Mutational trials on a minibinder against a DsrE family protein

The target is a DsrE family protein from a Chloroflexota bacterium.

Target sequence: MEEILTISTTWGTSDATKATIPFHLARGAKQAGTRVRIVLAGDATELIRSGTPQTVRGKGVPPLSEVLDFARDNDIRIHV

Starting binder sequence: DKELILTADVSEDEKYVYLGISLLDGETTHKFEVRYPVNQKEPFVFKLVYRPGGDPNEPEKEILINFIPAQ

Co-folded model of the target and the binder:
């Protein structure tokens, strides 16, 4: 059975860097060959609302929309 | 199955990101800390190296993560 890495988060838009890190790390792990999925709970569920990713820009991380688009385009499942 | 729980803080002078990683591996938690500059230009790779279950008799495993800068 192939193993999958689950990345879980509860951070919403109140901290743009914390909100973005799970997606940024999921991208990095996926590009290195690890199977990954993301689980959003609590405040993090707001991150996938229409228009919200475009407003989230942390420091030292890509815009949320960039890493969320990568996940969508690269078969990283996002569960709520 | 393994689960990552993440936290991140930007340093007070806004020069560094401190990434805290907890890898949940059954009843064992492996903790990692990564620091990188906010203005990191080059991609970098870091490794989460651990022994499954924290068992010294198990071979080390690693999870590679390629961080790509915001630019």

All structures and mutational effects described here come from computation, not from experiment.

Trial 1. L19Q is predicted to be beneficial, and the variant becomes the incumbent. On binder strand 2, glutamine lies against target Ile21 as leucine did. The visible change is at the binder's N-terminus: Asp1 gains a salt bridge to target Arg35, and Lys2 trades its backbone pairing with target Thr6 for pairing with Glu2 and Ile4. The local contacts do not explain this shift.

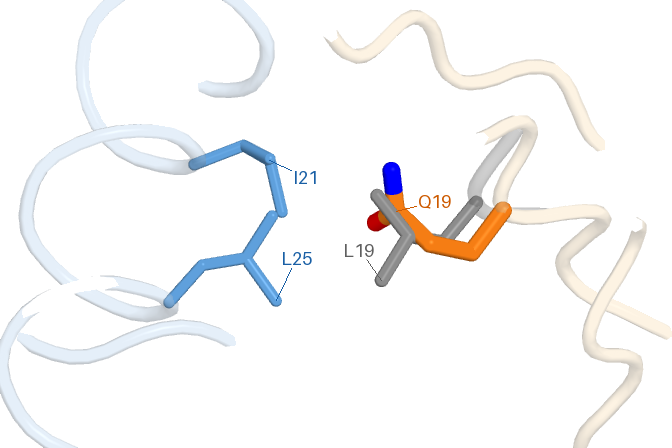
L19Q beside target Ile21 and Leu25, with the old side chain gray, the new one orange and target residues blue. Only one of the repeated predictions is pictured each time, with dashes for its possible hydrogen bonds; the discussion ignores those that don't recur across predictions.

Trial 2. D9L with F67Y is expected to reduce affinity sharply. On binder strand 1, Asp9 loses its salt bridge to target Lys18, and leucine finds no steady partner. On strand 5, Tyr67 keeps the ring's contacts with target His24 and Leu25 and adds a hydrogen bond to the Gly60 backbone. The new N-terminal pairing partly reverts, but neither mutation can be blamed alone.

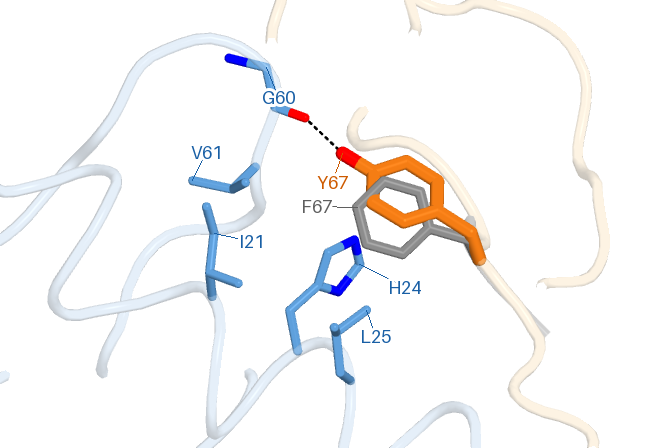
F67Y with target Ile21, His24, Leu25, Gly60 and Val61.

Trial 3. With K15D and I63L, predicted affinity increases, and both are carried forward. Binder loop position 15 has no steady target contact in either form. On strand 5, Leu63 keeps the contact with target Leu5 and also reaches Thr34. Leucine's branching may fit this spot better, though the charge reversal at 15 could also contribute.

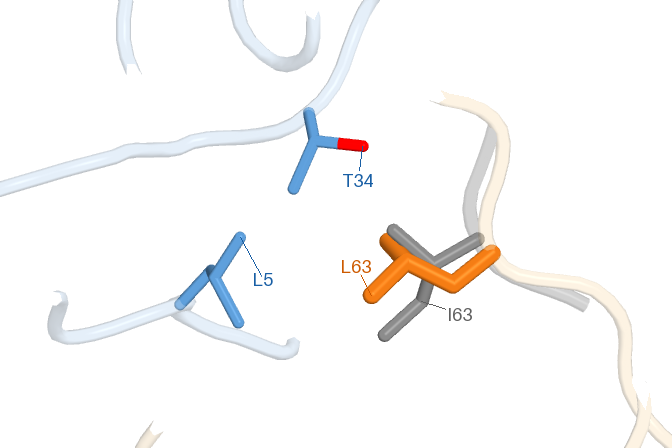
I63L with target Leu5 and Thr34.

Trial 4. K2G plus K61R is computed to be strongly unfavorable, and the binder cannot be placed reliably. In the incumbent, Lys2 on strand 1 rests against target Met1 and Glu3 and pairs with the backbone of Glu2 and Ile4, while Lys61 on binder strand 5 forms a salt bridge with target Glu3. Flexible glycine may loosen the strand pairing, but no dependable structure confirms this.

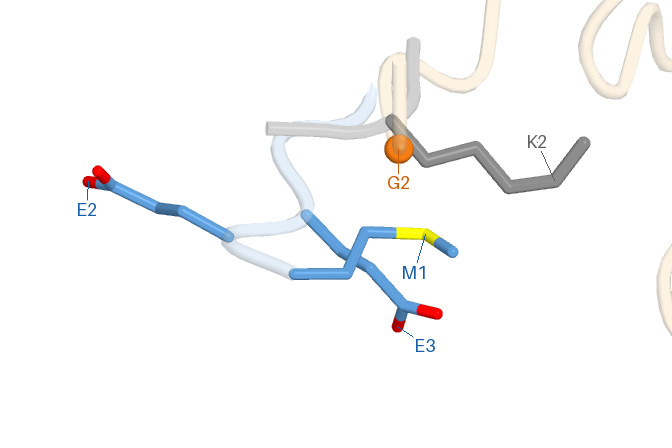
K2G near target Met1, Glu2 and Glu3.

Trial 5. A8M with K61R is predicted to be highly deleterious. Binder Arg61 preserves the salt bridge to target Glu3. On strand 1, Ala8 only grazes the target, whereas methionine presses against its helix residues Ile21, Pro22 and Leu25. The longer side chain may crowd the helix, although an arginine penalty is not excluded.

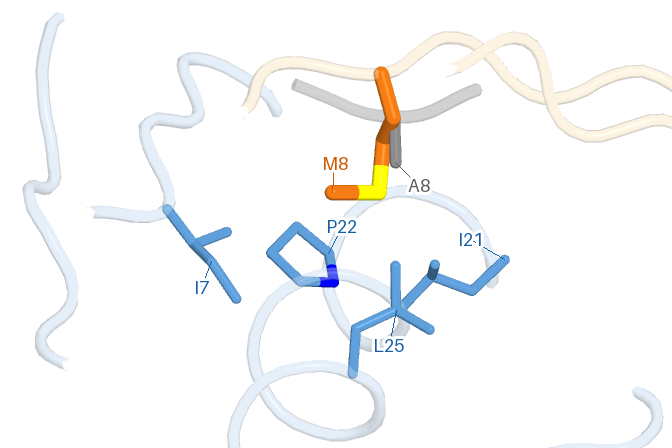
A8M among target Ile7, Ile21, Pro22 and Leu25.

Trial 6. Q19A and L64P together are predicted to be neutral, so the incumbent stays. Binder position 19 gives up faint contacts with target Ile21 and Leu25, while Pro64 on strand 5 meets target Ala32 more firmly than leucine did. Elsewhere, new hydrogen bonds to target Thr17 and Lys18 may offset lost contacts with His24.

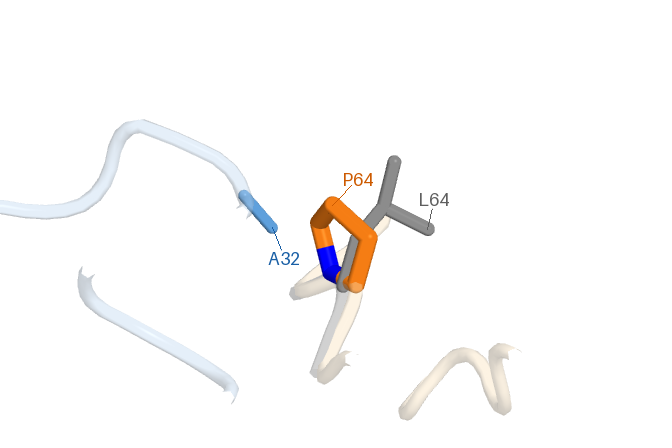
L64P beside target Ala32.

Trial 7. For N66S with A70L, predicted affinity decreases steeply. On binder strand 5, Ser66 retains the backbone hydrogen bond to target Gly28 but lacks asparagine's packing against Gly28 and Gln31. In the binder's C-terminal loop, Leu70 adds target Pro62 to alanine's contacts with Gly60 and Val61. Either the shorter side chain at 66 or the bulkier one at 70 could be costly.

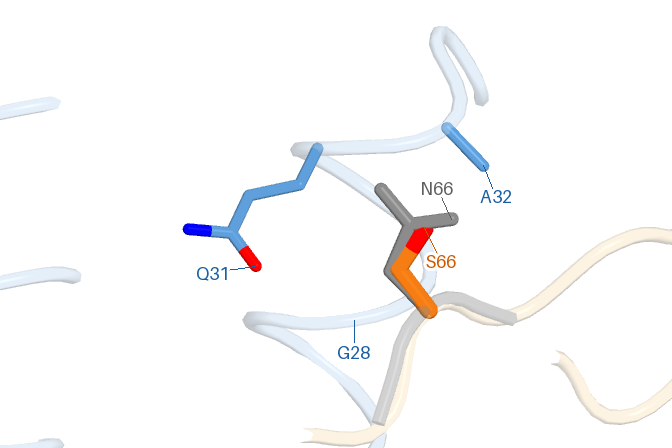
N66S with target Gly28, Gln31 and Ala32.

Trial 8. E33K is computed to be very unfavorable and yields no trustworthy model of the complex. Glu33, on binder strand 3, has no steady target contact, so the contacts offer no explanation. Reversing its charge might disturb the binder's own sheet.

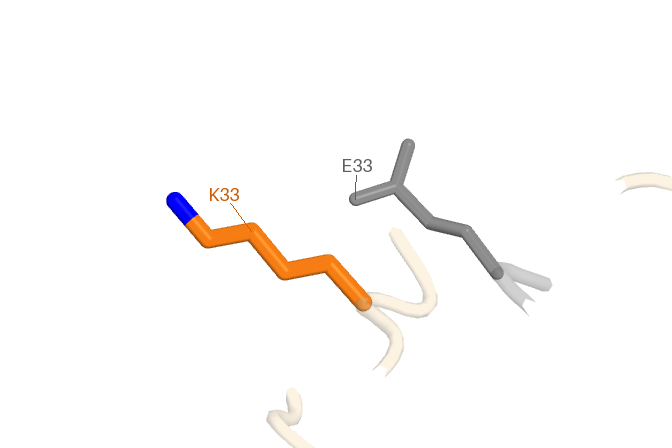
E33K laid onto the incumbent's pose, with no target residue close enough to draw.

Trial 9. A70L alone is expected to reduce affinity. Binder Ala70 sits against target Gly60 and Val61, and here leucine keeps only Val61, suggesting that a small residue suits this target loop. The loss is milder than in trial 7, so N66S probably added to the penalty there.

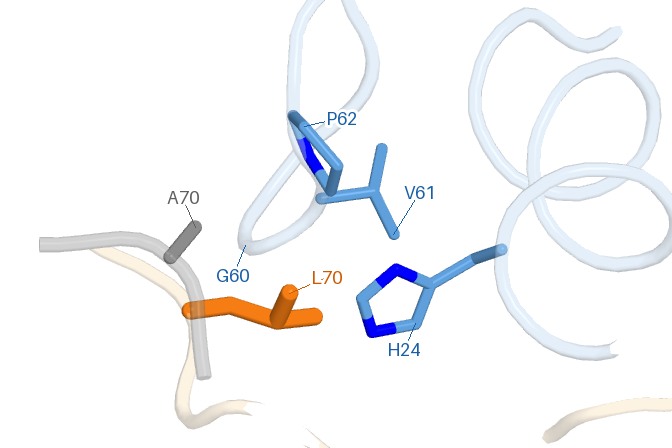
A70L near target His24, Gly60, Val61 and Pro62.

Trial 10. E3Q with L64S is predicted to be severely deleterious, leaving the binding mode uncertain. In the incumbent, Glu3 on strand 1 touches target Ile4, hydrogen-bonds to Thr6 and forms a salt bridge with Arg37, which neutral glutamine cannot make. Binder Leu64 only brushes the target, so the lost charge is a plausible cause, though it is not isolated.

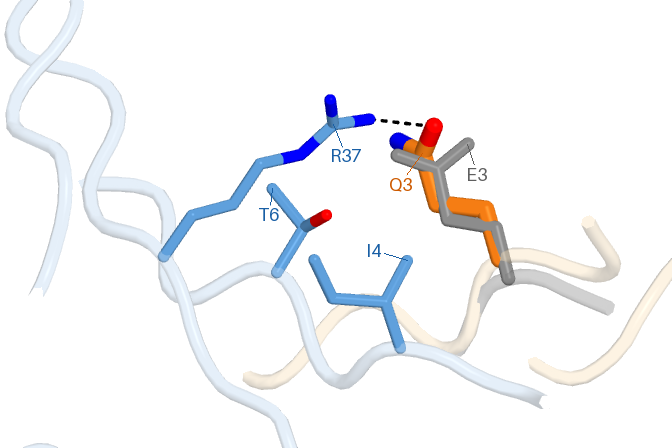
E3Q with target Ile4, Thr6 and Arg37.

Trial 11. Q19A with F46I is expected to enhance affinity, and both enter the incumbent. Each trims a side chain: binder Ala19 has no steady target contact, and Ile46 on strand 4 only skims target Leu25, which phenylalanine leaned against. Binder Val10 now meets target Thr17 and Ile21 and gains a backbone hydrogen bond to Lys18, while binder Asp9 loses its salt bridge. Less bulk may let strand 1 settle against the helix. Q19A accompanied similar Val10 contacts in trial 6 without a net gain, so the accompanying mutation seems to matter.

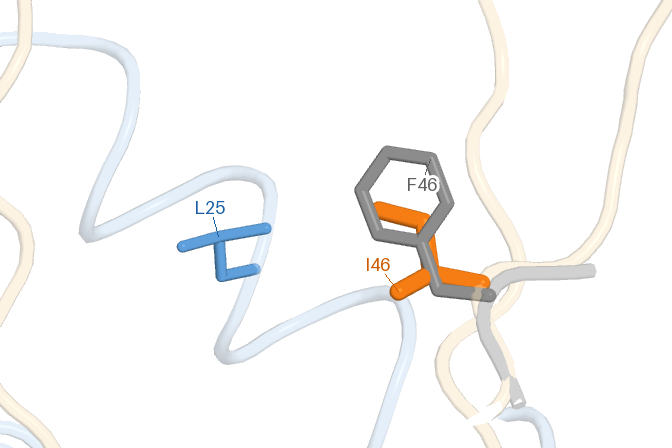
F46I beside target Leu25.

Trial 12. I5L with L63I leaves predicted affinity about unchanged, and neither is kept. On binder strand 1, Leu5 firms up a marginal contact with target Thr6, while binder Ile63 keeps target Leu5 but loses Thr34. The effects may cancel, or both may simply be small.

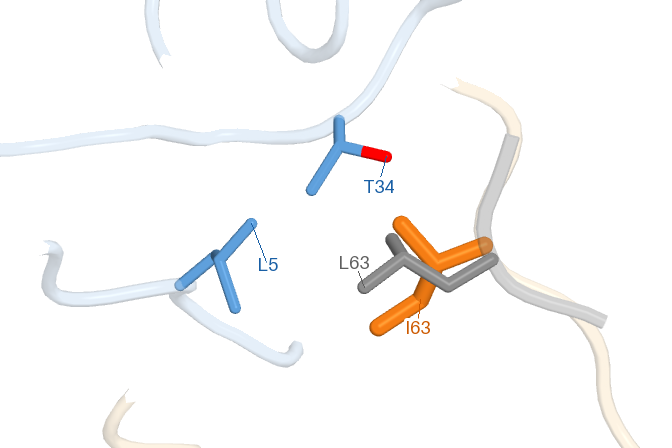
L63I with target Leu5 and Thr34.

Trial 13. D1R plus E12M is computed to be strongly unfavorable. Binder Arg1 forfeits the salt bridge to target Arg35. On strand 1, Met12 still touches target Thr17 and Lys59 but lacks glutamate's hydrogen bond to the first and salt bridge to the second. These losses apparently outweigh any relief of repulsion between binder Glu12 and target Asp15.

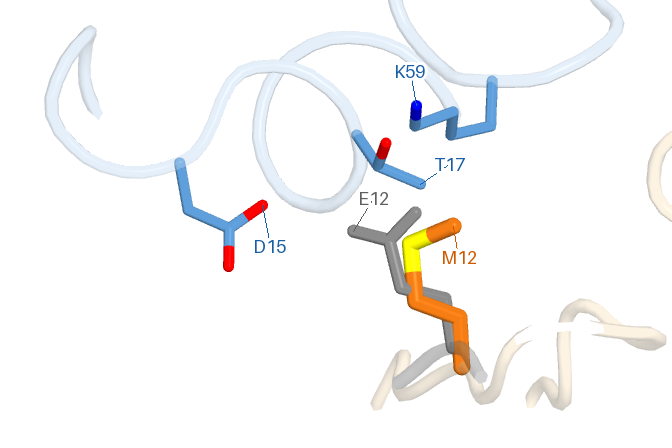
E12M near target Asp15, Thr17 and Lys59.

Trial 14. With D1Q and A70P, predicted affinity decreases greatly. Binder Gln1 touches target Ile4 and has no salt bridge to Arg35. Binder Ala70 now makes a backbone hydrogen bond with target Gly60; proline, which has no amide hydrogen, loses it and lies against target Ile21 and His24 instead. Both ends of the binder thus give up a polar anchor, and either loss may matter.

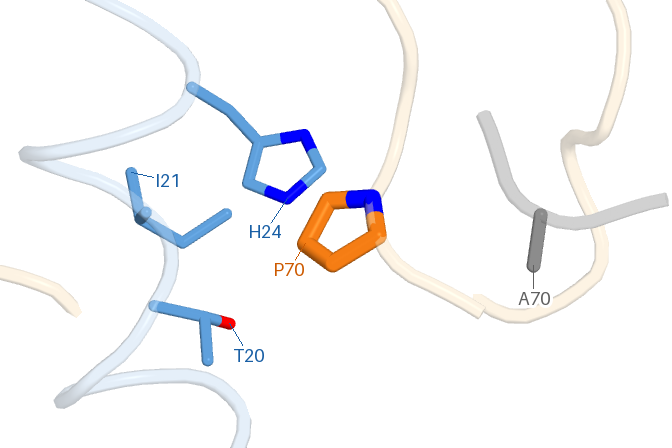
A70P with target Thr20, Ile21 and His24, the old binder laid onto the new pose.

Trial 15. E3Y with L6Y is predicted to be highly deleterious. Binder Tyr3 loses the salt bridge to target Arg37. Binder Leu6 lay against target Leu5 and Ile7 and paired with the backbone of Thr6 and Ser8, but tyrosine merely touches Ser8. The strand pairing shifts register, suggesting that the original alignment cannot accommodate both rings.

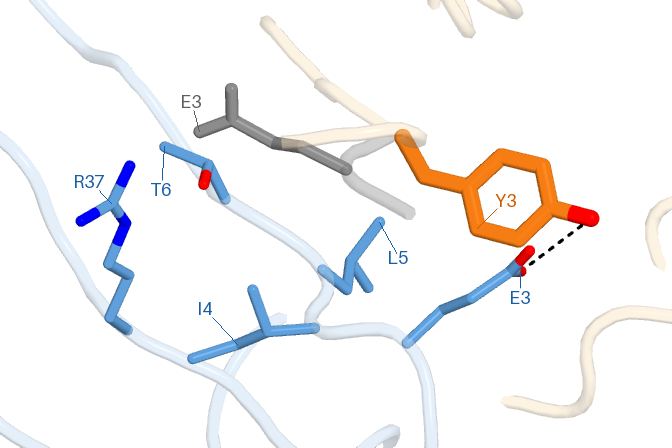
E3Y with target Glu3, Ile4, Leu5, Thr6 and Arg37.

Trial 16. K2R with A70F is expected to reduce affinity substantially. Binder Arg2 preserves the backbone pairing and adds a salt bridge to target Glu3. Binder Phe70 loses the hydrogen bond to target Gly60 and rests on Val61 and Pro62. Given trial 9, bulk at 70 is the likelier cause.

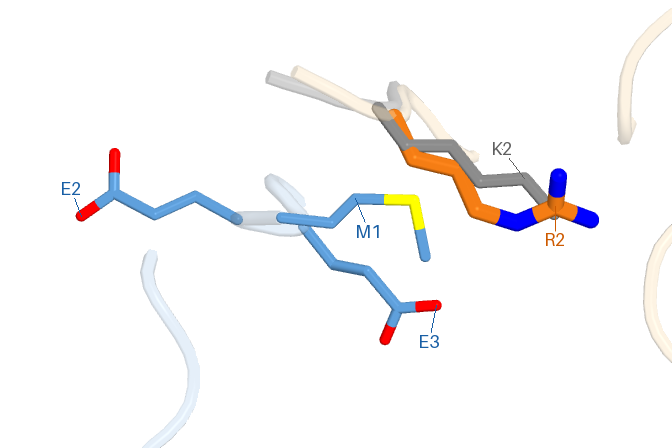
K2R near target Met1, Glu2 and Glu3.

Trial 17. L63I plus N66P is computed to be very unfavorable. Binder Ile63 again loses target Thr34. Binder Pro66 touches target Gly28 and Ala32 but gives up the Gln31 contact and the backbone hydrogen bond to Gly28. Since L63I was tolerated in trial 12, proline's inability to donate such a bond is the stronger suspect.

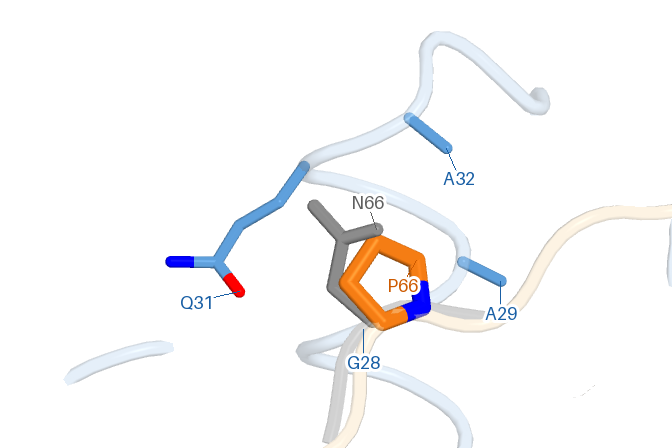
N66P with target Gly28, Ala29, Gln31 and Ala32.

Trial 18. N39D with L64P is predicted to be neutral, and the incumbent stands. Binder loop position 39 has no steady target contact before or after, and Pro64 again settles against target Ala32. Unlike Asn66, binder Leu64 has no backbone bond to the target to lose, which may explain the tolerance for proline.

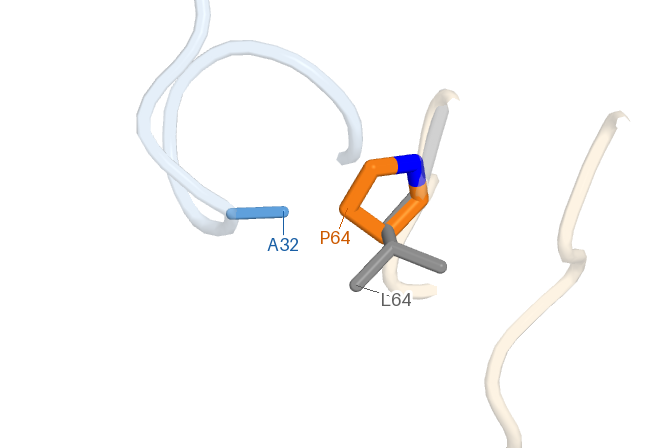
L64P next to target Ala32.

Trial 19. For V10L with Y36F, predicted affinity decreases sharply. Binder Leu10 keeps target Lys18 and Ile21 but exchanges Thr17 for Pro22. On strand 3, Phe36 lacks tyrosine's hydroxyl, loses the hydrogen bond to the backbone of target Lys59 and only grazes Ile21. Either conservative change could account for the drop.

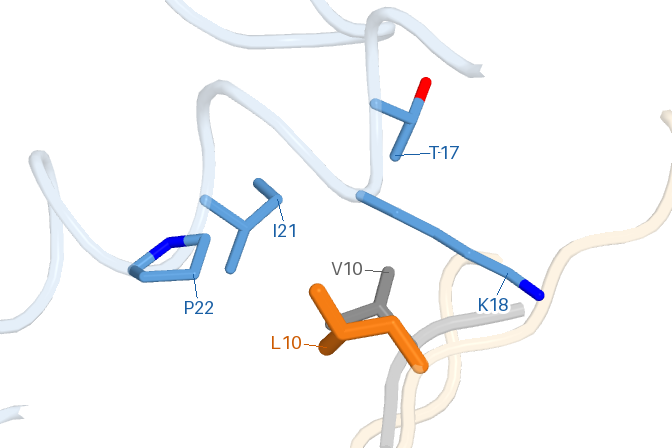
V10L among target Thr17, Lys18, Ile21 and Pro22.

The best design is the incumbent from trial 11. It differs from the start by K15D, L19A, F46I and I63L, and is computed to be far more favorable, with a confidently predicted interface.

Final binder sequence: DKELILTADVSEDEDYVYAGISLLDGETTHKFEVRYPVNQKEPFVIKLVYRPGGDPNEPEKELLINFIPAQ

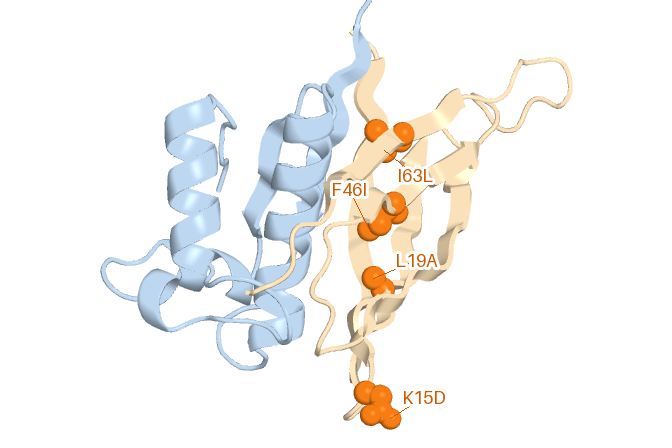
The final complex, with the target pale blue, the binder pale orange and side chains that differ from the start as orange spheres.

The predictions favor a binder that extends the target's sheet, with binder Lys2, Leu4 and Leu6 pairing along the target backbone from Glu2 to Ser8. Acidic side chains at binder positions 1, 3 and 12 meet target Arg35, Arg37 and Lys59, respectively. Hydrophobic residues cover the nearby surface: binder Val10 at target Thr17 and Ile21, binder Leu63 at target Leu5, and binder Ile65 and Phe67 at target Leu25. Binder Tyr36, Asn66 and a small Ala70 supply hydrogen bonds to the target backbone at Lys59, Gly28 and Gly60.

Smaller side chains at binder positions 19 and 46 are favored in combination, so more contact is not always better. The clearest things to avoid are bulk at 70 and lysine at 33, each tested alone. Paired mutations also argue, less directly, against removing the interface acids, placing glycine or large side chains in strand 1, and putting serine or proline at 66.